The target is an Ig-like domain-containing protein from an unclassified Erwinia, and the sequence may cover just one of its domains.

Target sequence: QVDDLEVAADGLSITGTGEPGASITVRDADGNVISLPGTVVGEDGNFTVSLNIPQTNGETLSVTQTDEAGNPSDPATVDAGDTTPPAQVDDLEVAADGLSITG

Starting nanobody, numbered sequentially along the chain: QVQLQESGGGLVQAGGSLRLSCAVSGSTISNFAFGWYRQAPGKQREFVASINTYGNAVYRDSVKGRFTISRDNAKNTVYLQMNSLKPEDTAVYYCNAQDVRGYYSGGEYDYWGQGTQVTVSS

A model of the two together, with the target as the first chain:
Amino acid sequence: QVDDLEVAADGLSITGTGEPGASITVRDADGNVISLPGTVVGEDGNFTVSLNIPQTNGETLSVTQTDEAGNPSDPATVDAGDTTPPAQVDDLEVAADGLSITG
Amino acid sequence: QVQLQESGGGLVQAGGSLRLSCAVSGSTISNFAFGWYRQAPGKQREFVASINTYGNAVYRDSVKGRFTISRDNAKNTVYLQMNSLKPEDTAVYYCNAQDVRGYYSGGEYDYWGQGTQVTVSS
């Protein structure tokens, strides 16, 4: 199972940790794959997975890693930031800044 | 009706270079993410490179440093620059596109081209 998940403020990437060499997949709450394919956990155990579909409305996302043998992990969940409604101060998510802007 | 047309494939000697193009008709591409995939005879199709709407790119490890994906939204075209080609890069290369608007509207959002052959001779 992946760990340390954080969704970037622009909703276009997720950072986390996992097993070096494992492939990362992100799904939305409906089960649709929304991640760019080909993201693999680095040798240092870190990954940054880019998303094809921006997630900026507080969506609950499911992240799995799959080892080279094709065995998927149990999913870990993370919530995207909600950048649309400005009305509730106590619901403000501290969004990851542009840590994942470079590709 | 969105269509993808790959071009730029051909025969090249090992160590050489090719640039593949994926031209998109029927829509502008600013809201599309793209991928290049390849399939050699008798093998499963495999991921090569991808680029999202913001320009973030991911590469298969075996092509990092040799291949570069890029996009030119003004020309509705995505490129794969392939340098230092090896015989194991021989395959049919396919362009894939995913339309963010189609995703949110529940419409068609996943598109594939017909492929272009790349052959790298030793």

All structures and binding outcomes here are computed predictions, and none is an experimental measurement.

Trial 1. What happens when A33H puts an imidazole ring in place of a methyl group in the binder's CDR1?

Result: Predicted affinity decreases. Neither the starting design nor the variant docks reliably, so no contact can explain the difference. The starting design remains the current lead.

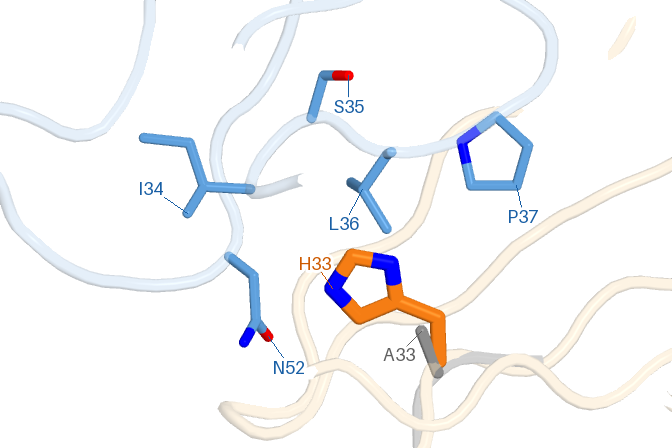
A33H near target Leu36, Pro37 and Asn52, with the old side chain gray, the new one orange and target residues blue. Throughout, dashed lines are the polar contacts of just the one model drawn; the text goes by what most predictions agree on, which may be fewer bonds.

Trial 2. How does the binder respond to Y103F, which removes a hydroxyl in CDR3 but keeps the ring?

Result: The variant scores below the current lead and is dropped. Its placement is uncertain too, so the decline cannot be traced to a lost hydrogen bond.

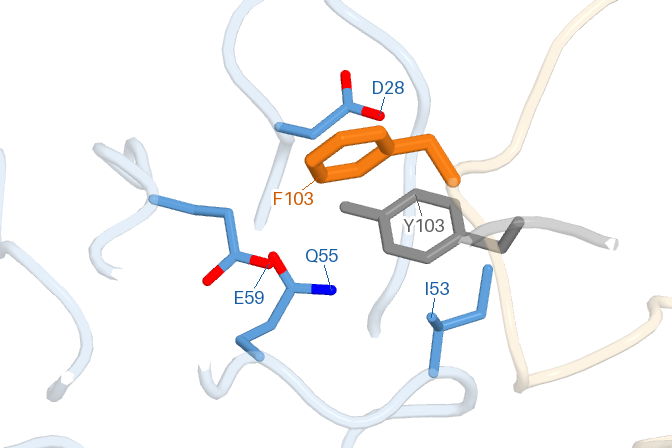
Y103F with target Asp28, Ile53, Gln55 and Glu59.

Trial 3. What follows from shortening two CDR2 asparagines with N52G and N56S?

Result: Predicted binding is weaker, and neither change is kept. Glycine adds flexibility and serine shortens a polar side chain, but no dependable binding mode emerges.

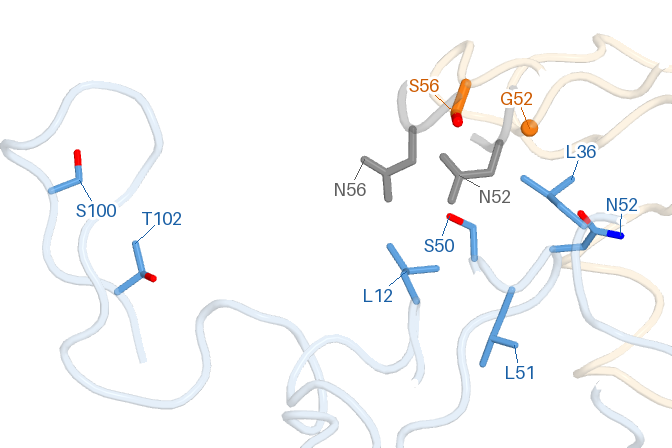
N52G and N56S with target Leu12, Leu36, Ser50 and Asn52.

Trial 4. What is the effect of adding positive charge with N56R in CDR2 and Y103R in CDR3?

Result: The pair is predicted to be damaging and is discarded. Although the target is rich in acidic residues, these arginines produce no well-defined complex.

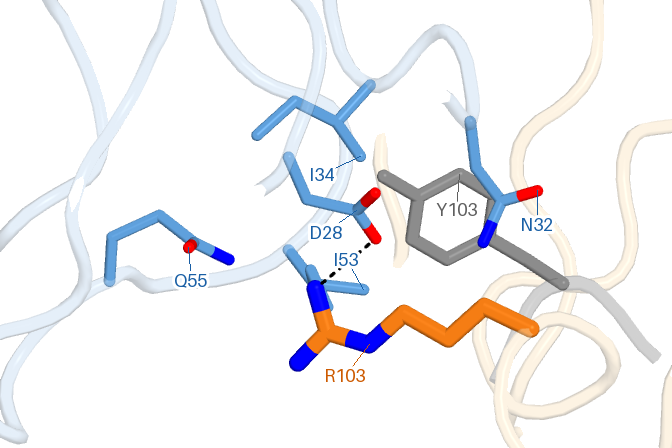
Y103R with target Asp28, Asn32, Ile34 and Ile53.

Trial 5. How does CDR2 fare with the hydrophobic changes N52V and N56M?

Result: Predicted affinity falls, so both asparagines stay. Nonpolar side chains replace hydrogen-bonding amides, but the docking remains too uncertain to say why that matters.

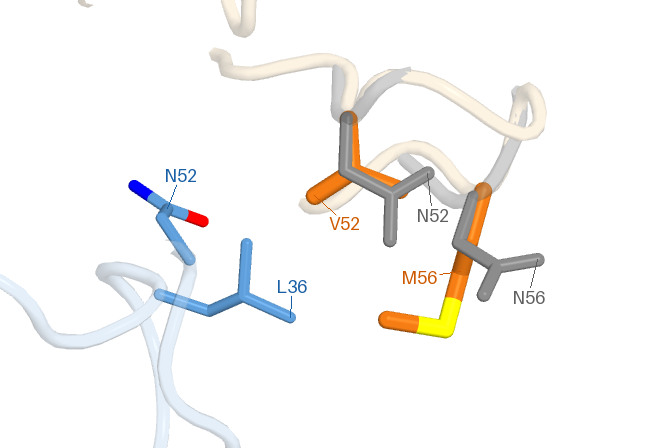
N52V and N56M with target Leu36 and Asn52.

Trial 6. What comes of combining N52K in CDR2 with Y103I in CDR3?

Result: This design scores below the current lead, which stands. One change adds a charge and the other removes an aromatic ring, and there is no trustworthy interface on which to judge either.

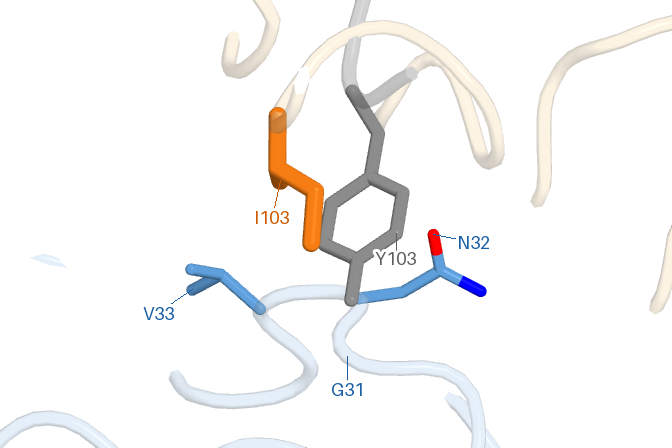
Y103I with target Gly31, Asn32 and Val33.

Trial 7. What do two lysines in CDR2, S50K and Y54K, do?

Result: Binding is predicted to weaken, and the lysines are dropped. As with the arginines, extra positive charge leaves the binder without a settled position.

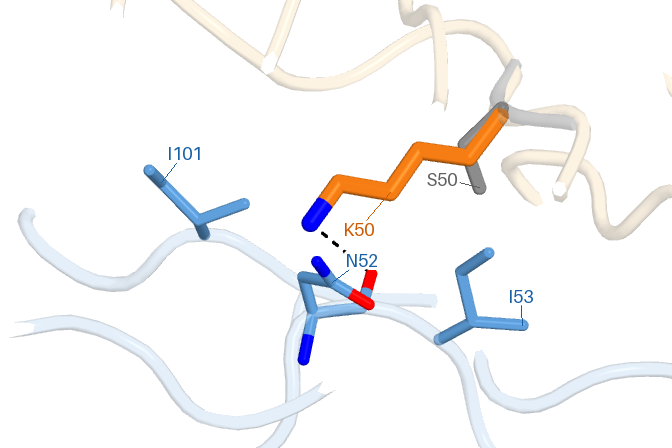
S50K with target Asn52, Ile53 and Ile101.

Trial 8. What if Y54M in CDR2 and Y103I in CDR3 exchange two tyrosines for nonaromatic, hydrophobic residues?

Result: Predicted affinity decreases, and the starting design is retained. The pose is again unreliable, which makes this thin evidence about either ring.

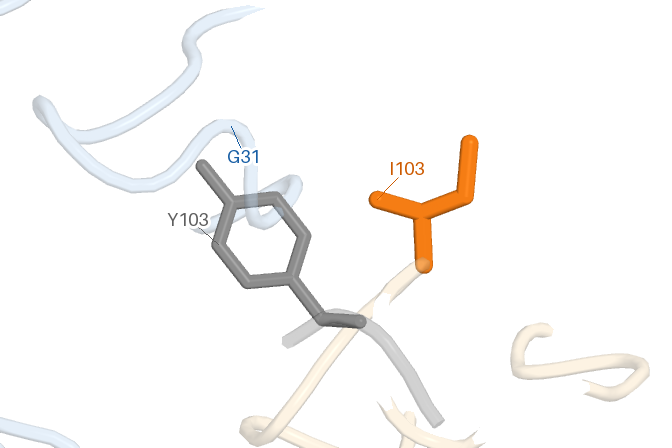
Y103I with target Gly31.

Trial 9. How do T53G and N56H, both in CDR2, affect the design?

Result: Predicted binding is far stronger, and both changes enter the current lead. A confident pose appears where there was none. The binder's Gly53 forms a backbone-to-backbone hydrogen bond with target Val89. Its His56 rests against target Leu12 and Ser50 and hydrogen-bonds to that serine.

Losing threonine's branched side chain may let the loop bend or approach more closely, while histidine offers both a flat packing face and polar nitrogens. Because the changes arrive together, neither can take the credit alone.

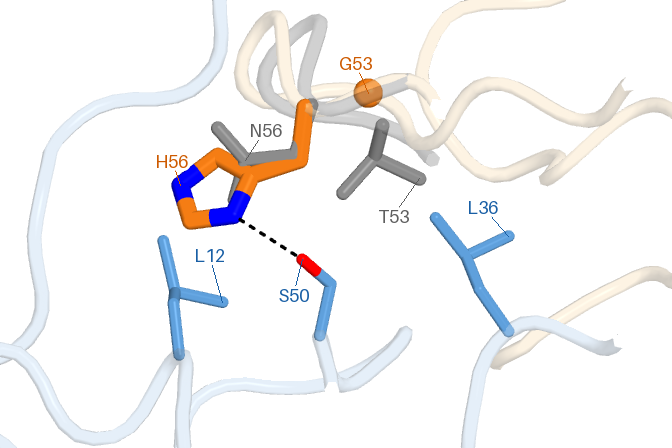
T53G and N56H with target Leu12, Leu36 and Ser50.

Trial 10. What happens when Y54L replaces a CDR2 ring with a branched aliphatic side chain?

Result: Predicted affinity drops sharply, so Tyr54 stays. The tyrosine lies against target Leu12, Pro54, Pro86, Ala87 and Gln88, whereas leucine holds on to Leu12 alone. The binder shifts, and although its Ser50 gains contact with target Leu36, His56 loses its hydrogen bond to target Ser50 and Tyr103 leaves target Ile53.

Aromatic rings pack well against prolines, and tyrosine's reach probably lets it span this patch. Hydrophobicity alone does not seem sufficient.

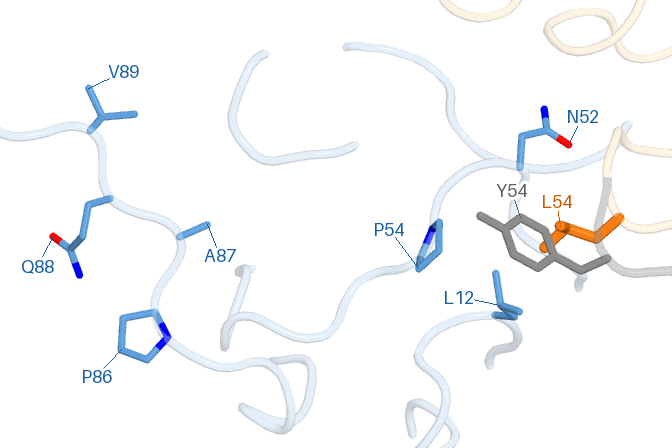
Y54L with target Leu12, Pro54, Pro86, Ala87 and Gln88.

Trial 11. What is the effect of A33V, which adds two methyl groups in CDR1?

Result: The change is predicted to be advantageous and joins the current lead. Valine touches target Asn52, as alanine did. The pose adjusts so that the binder's Ser50 gains contact with target Leu36 and loses it with Pro37, while its Val100 moves off target Asn52.

A compact branched side chain may fill the space beside Asn52 better, though these contacts do not clearly explain the gain.

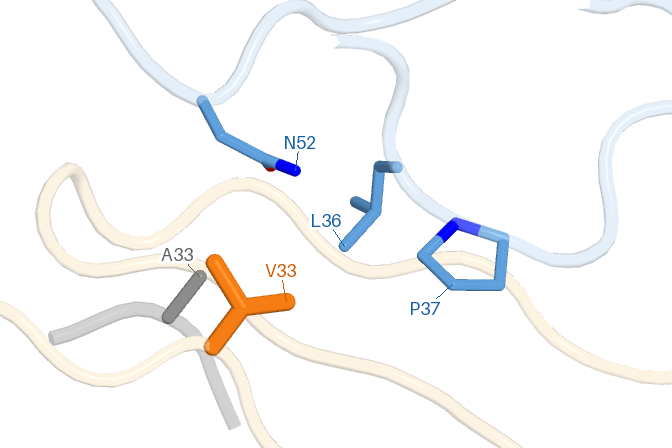
A33V with target Leu36, Pro37 and Asn52.

Trial 12. How does the design respond to I51L and Y54V in CDR2?

Result: It scores far below the current lead, and both changes are rejected. The binder's Ile51 only grazes target Leu36, but Tyr54 covers the patch around target Leu12, Pro54 and Pro86. The variant adopts a different pose in which neither new residue keeps a lasting contact. Given trial 10, losing the ring is the likelier cause, although I51L may contribute.

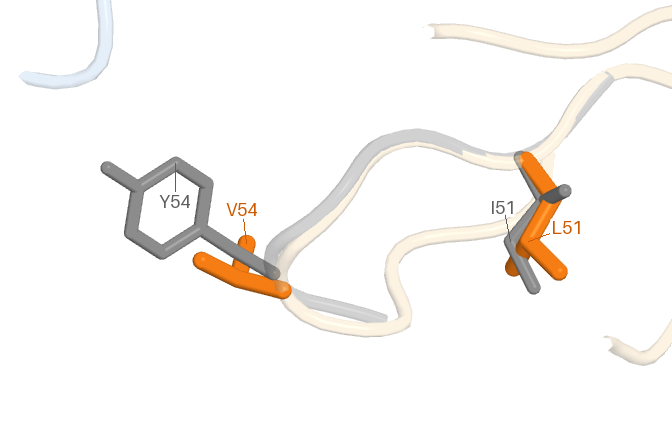
I51L and Y54V, with no target residue near enough to be drawn.

Trial 13. What follows when G55Y enlarges one CDR2 residue and V58A trims another?

Result: Predicted affinity increases, and the current lead takes on both changes. The binder's Gly55 only brushes target Val89, and Tyr55 finds no consistent partner. At binder position 58, valine contacts target Leu36 and Gly38, while alanine keeps only Gly38.

These contacts do not account for the improvement. A change in loop shape or relief of crowding is possible, but the trial cannot separate the two changes.

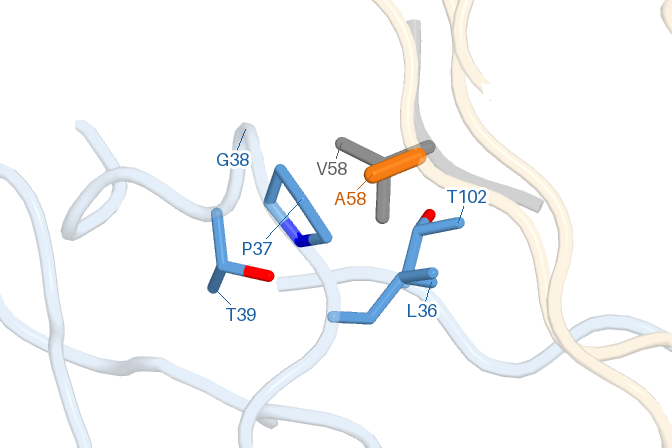
V58A with target Leu36, Pro37, Gly38 and Thr39.

Trial 14. What if Y54I and Y59N replace two CDR2 tyrosines?

Result: Predicted binding is much weaker, and both tyrosines are retained. In the current lead, Tyr54 sits against target Leu12, Pro54, Pro86 and Gln88, while Tyr59 hardly reaches target Gly38. The variant no longer docks reliably. This fits the inference that position 54 needs a broad ring, though Y59N is not tested separately.

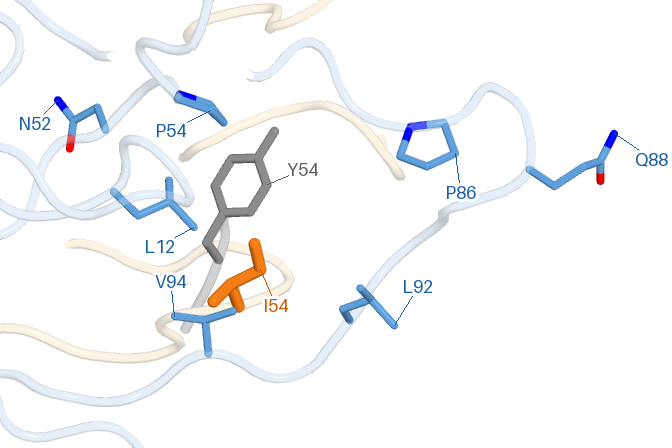
Y54I with target Leu12, Pro54, Pro86 and Gln88.

Trial 15. How do opposite charges fare, with S30K in CDR1 and N52D in CDR2?

Result: The pair is predicted to be severely damaging and is not kept. In the current lead, the backbone of Ser30 hydrogen-bonds to target Gln88. The binder's Asn52 lies against target Leu36 and hydrogen-bonds to the target's Leu51 backbone and Asn52. The variant has no dependable pose.

Aspartate lacks asparagine's side-chain hydrogen-bond donor and would place a charge beside a leucine. That is a plausible cause, but the lysine may share responsibility.

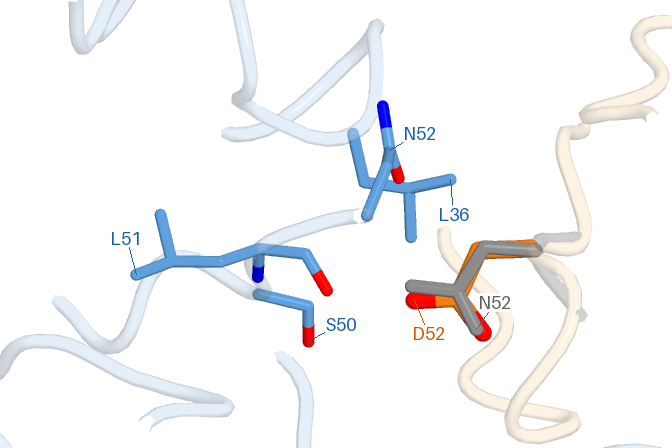
N52D, laid onto the current lead's pose, with target Leu36, Ser50, Leu51 and Asn52.

Trial 16. What do S50R in CDR2 and Y104P in CDR3 do together?

Result: Predicted affinity falls steeply, and the current lead stands. Its Ser50 nestles against target Leu36 and Pro37 and hydrogen-bonds to the Pro37 backbone, while its Tyr104 rests on target Ile53. With the changes, the binder cannot be placed reliably.

Arginine may be too long for the serine's site, and proline both removes an aromatic face and constrains CDR3. Either could disrupt the interface.

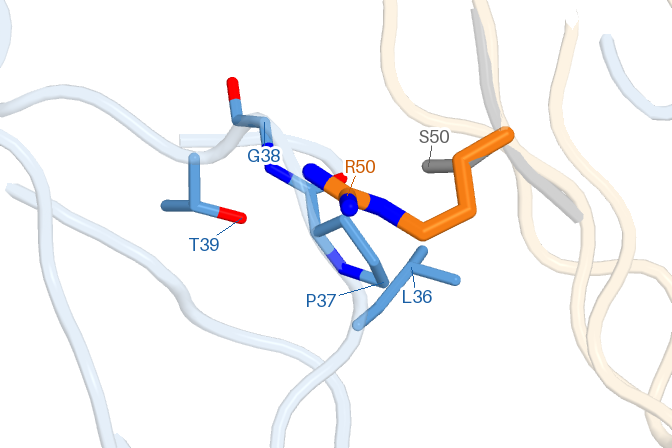
S50R, laid onto the current lead's pose, with target Leu36, Pro37, Gly38 and Thr39.

Trial 17. What is the effect of V33H in CDR1 together with Y55V in CDR2?

Result: The variant scores far below the current lead and is discarded. The binder's Val33 contacts target Asn52 and Tyr55 has no regular partner, but replacing both leaves no convincing pose. Histidine at position 33 also scores lower in trial 1, which tentatively suggests it is too bulky or polar here. An effect of Val55 on loop shape cannot be excluded.

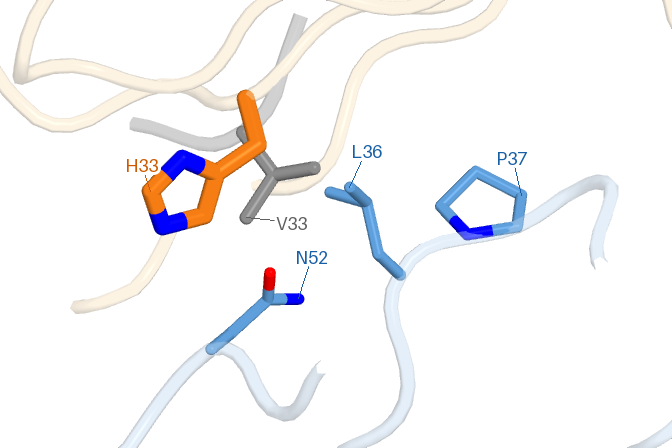
V33H with target Leu36, Pro37 and Asn52.

The best design overall comes from trial 13 and carries A33V, T53G, G55Y, N56H and V58A. It has a confidently modelled interface and far stronger predicted binding than the starting design.

Final sequence: QVQLQESGGGLVQAGGSLRLSCAVSGSTISNFVFGWYRQAPGKQREFVASINGYYHAAYRDSVKGRFTISRDNAKNTVYLQMNSLKPEDTAVYYCNAQDVRGYYSGGEYDYWGQGTQVTVSS

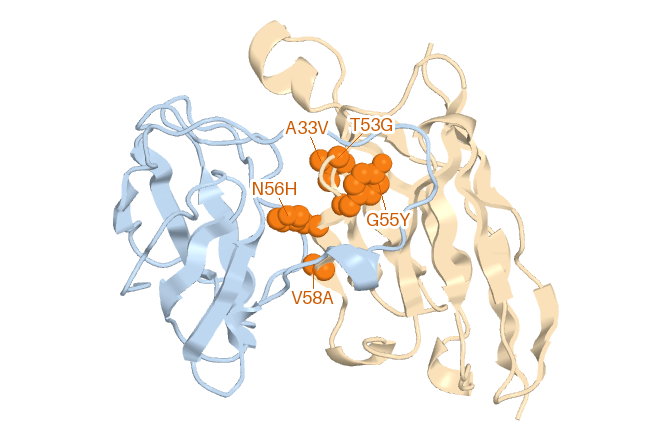
The final complex, with the target pale blue, the binder pale orange and the side chains that differ from the start as orange spheres.

For this target, the predictions favor an interface carried mainly by CDR2. The clearest preference is for tyrosine at binder position 54, spanning target Leu12, Pro54, Pro86 and Gln88. Nearby, they favor neutral hydrogen-bonding residues: a small Ser50 at the target's Pro37 backbone, Asn52 at target Leu51 and Asn52, and His56 at target Ser50. Gly53 is supported only jointly with His56, and Tyr55 only jointly with Ala58.

In CDR1, compact Val33 is preferred against target Asn52, and the Ser30 backbone bonds to target Gln88. The rest of the modelled interface is largely nonpolar packing. Framework Phe47 meets target Pro37 and Gly38, and CDR3 residues Val100, Tyr103 and Tyr104 gather on target Ile53, with Tyr103 also reaching Asn32 and Ile34.

The predictions argue against nonaromatic residues at binder position 54. More tentatively, since the evidence comes from paired changes or uncertain poses, they disfavor charges at 50 or 52, histidine at 33, replacing Tyr103 and proline at 104.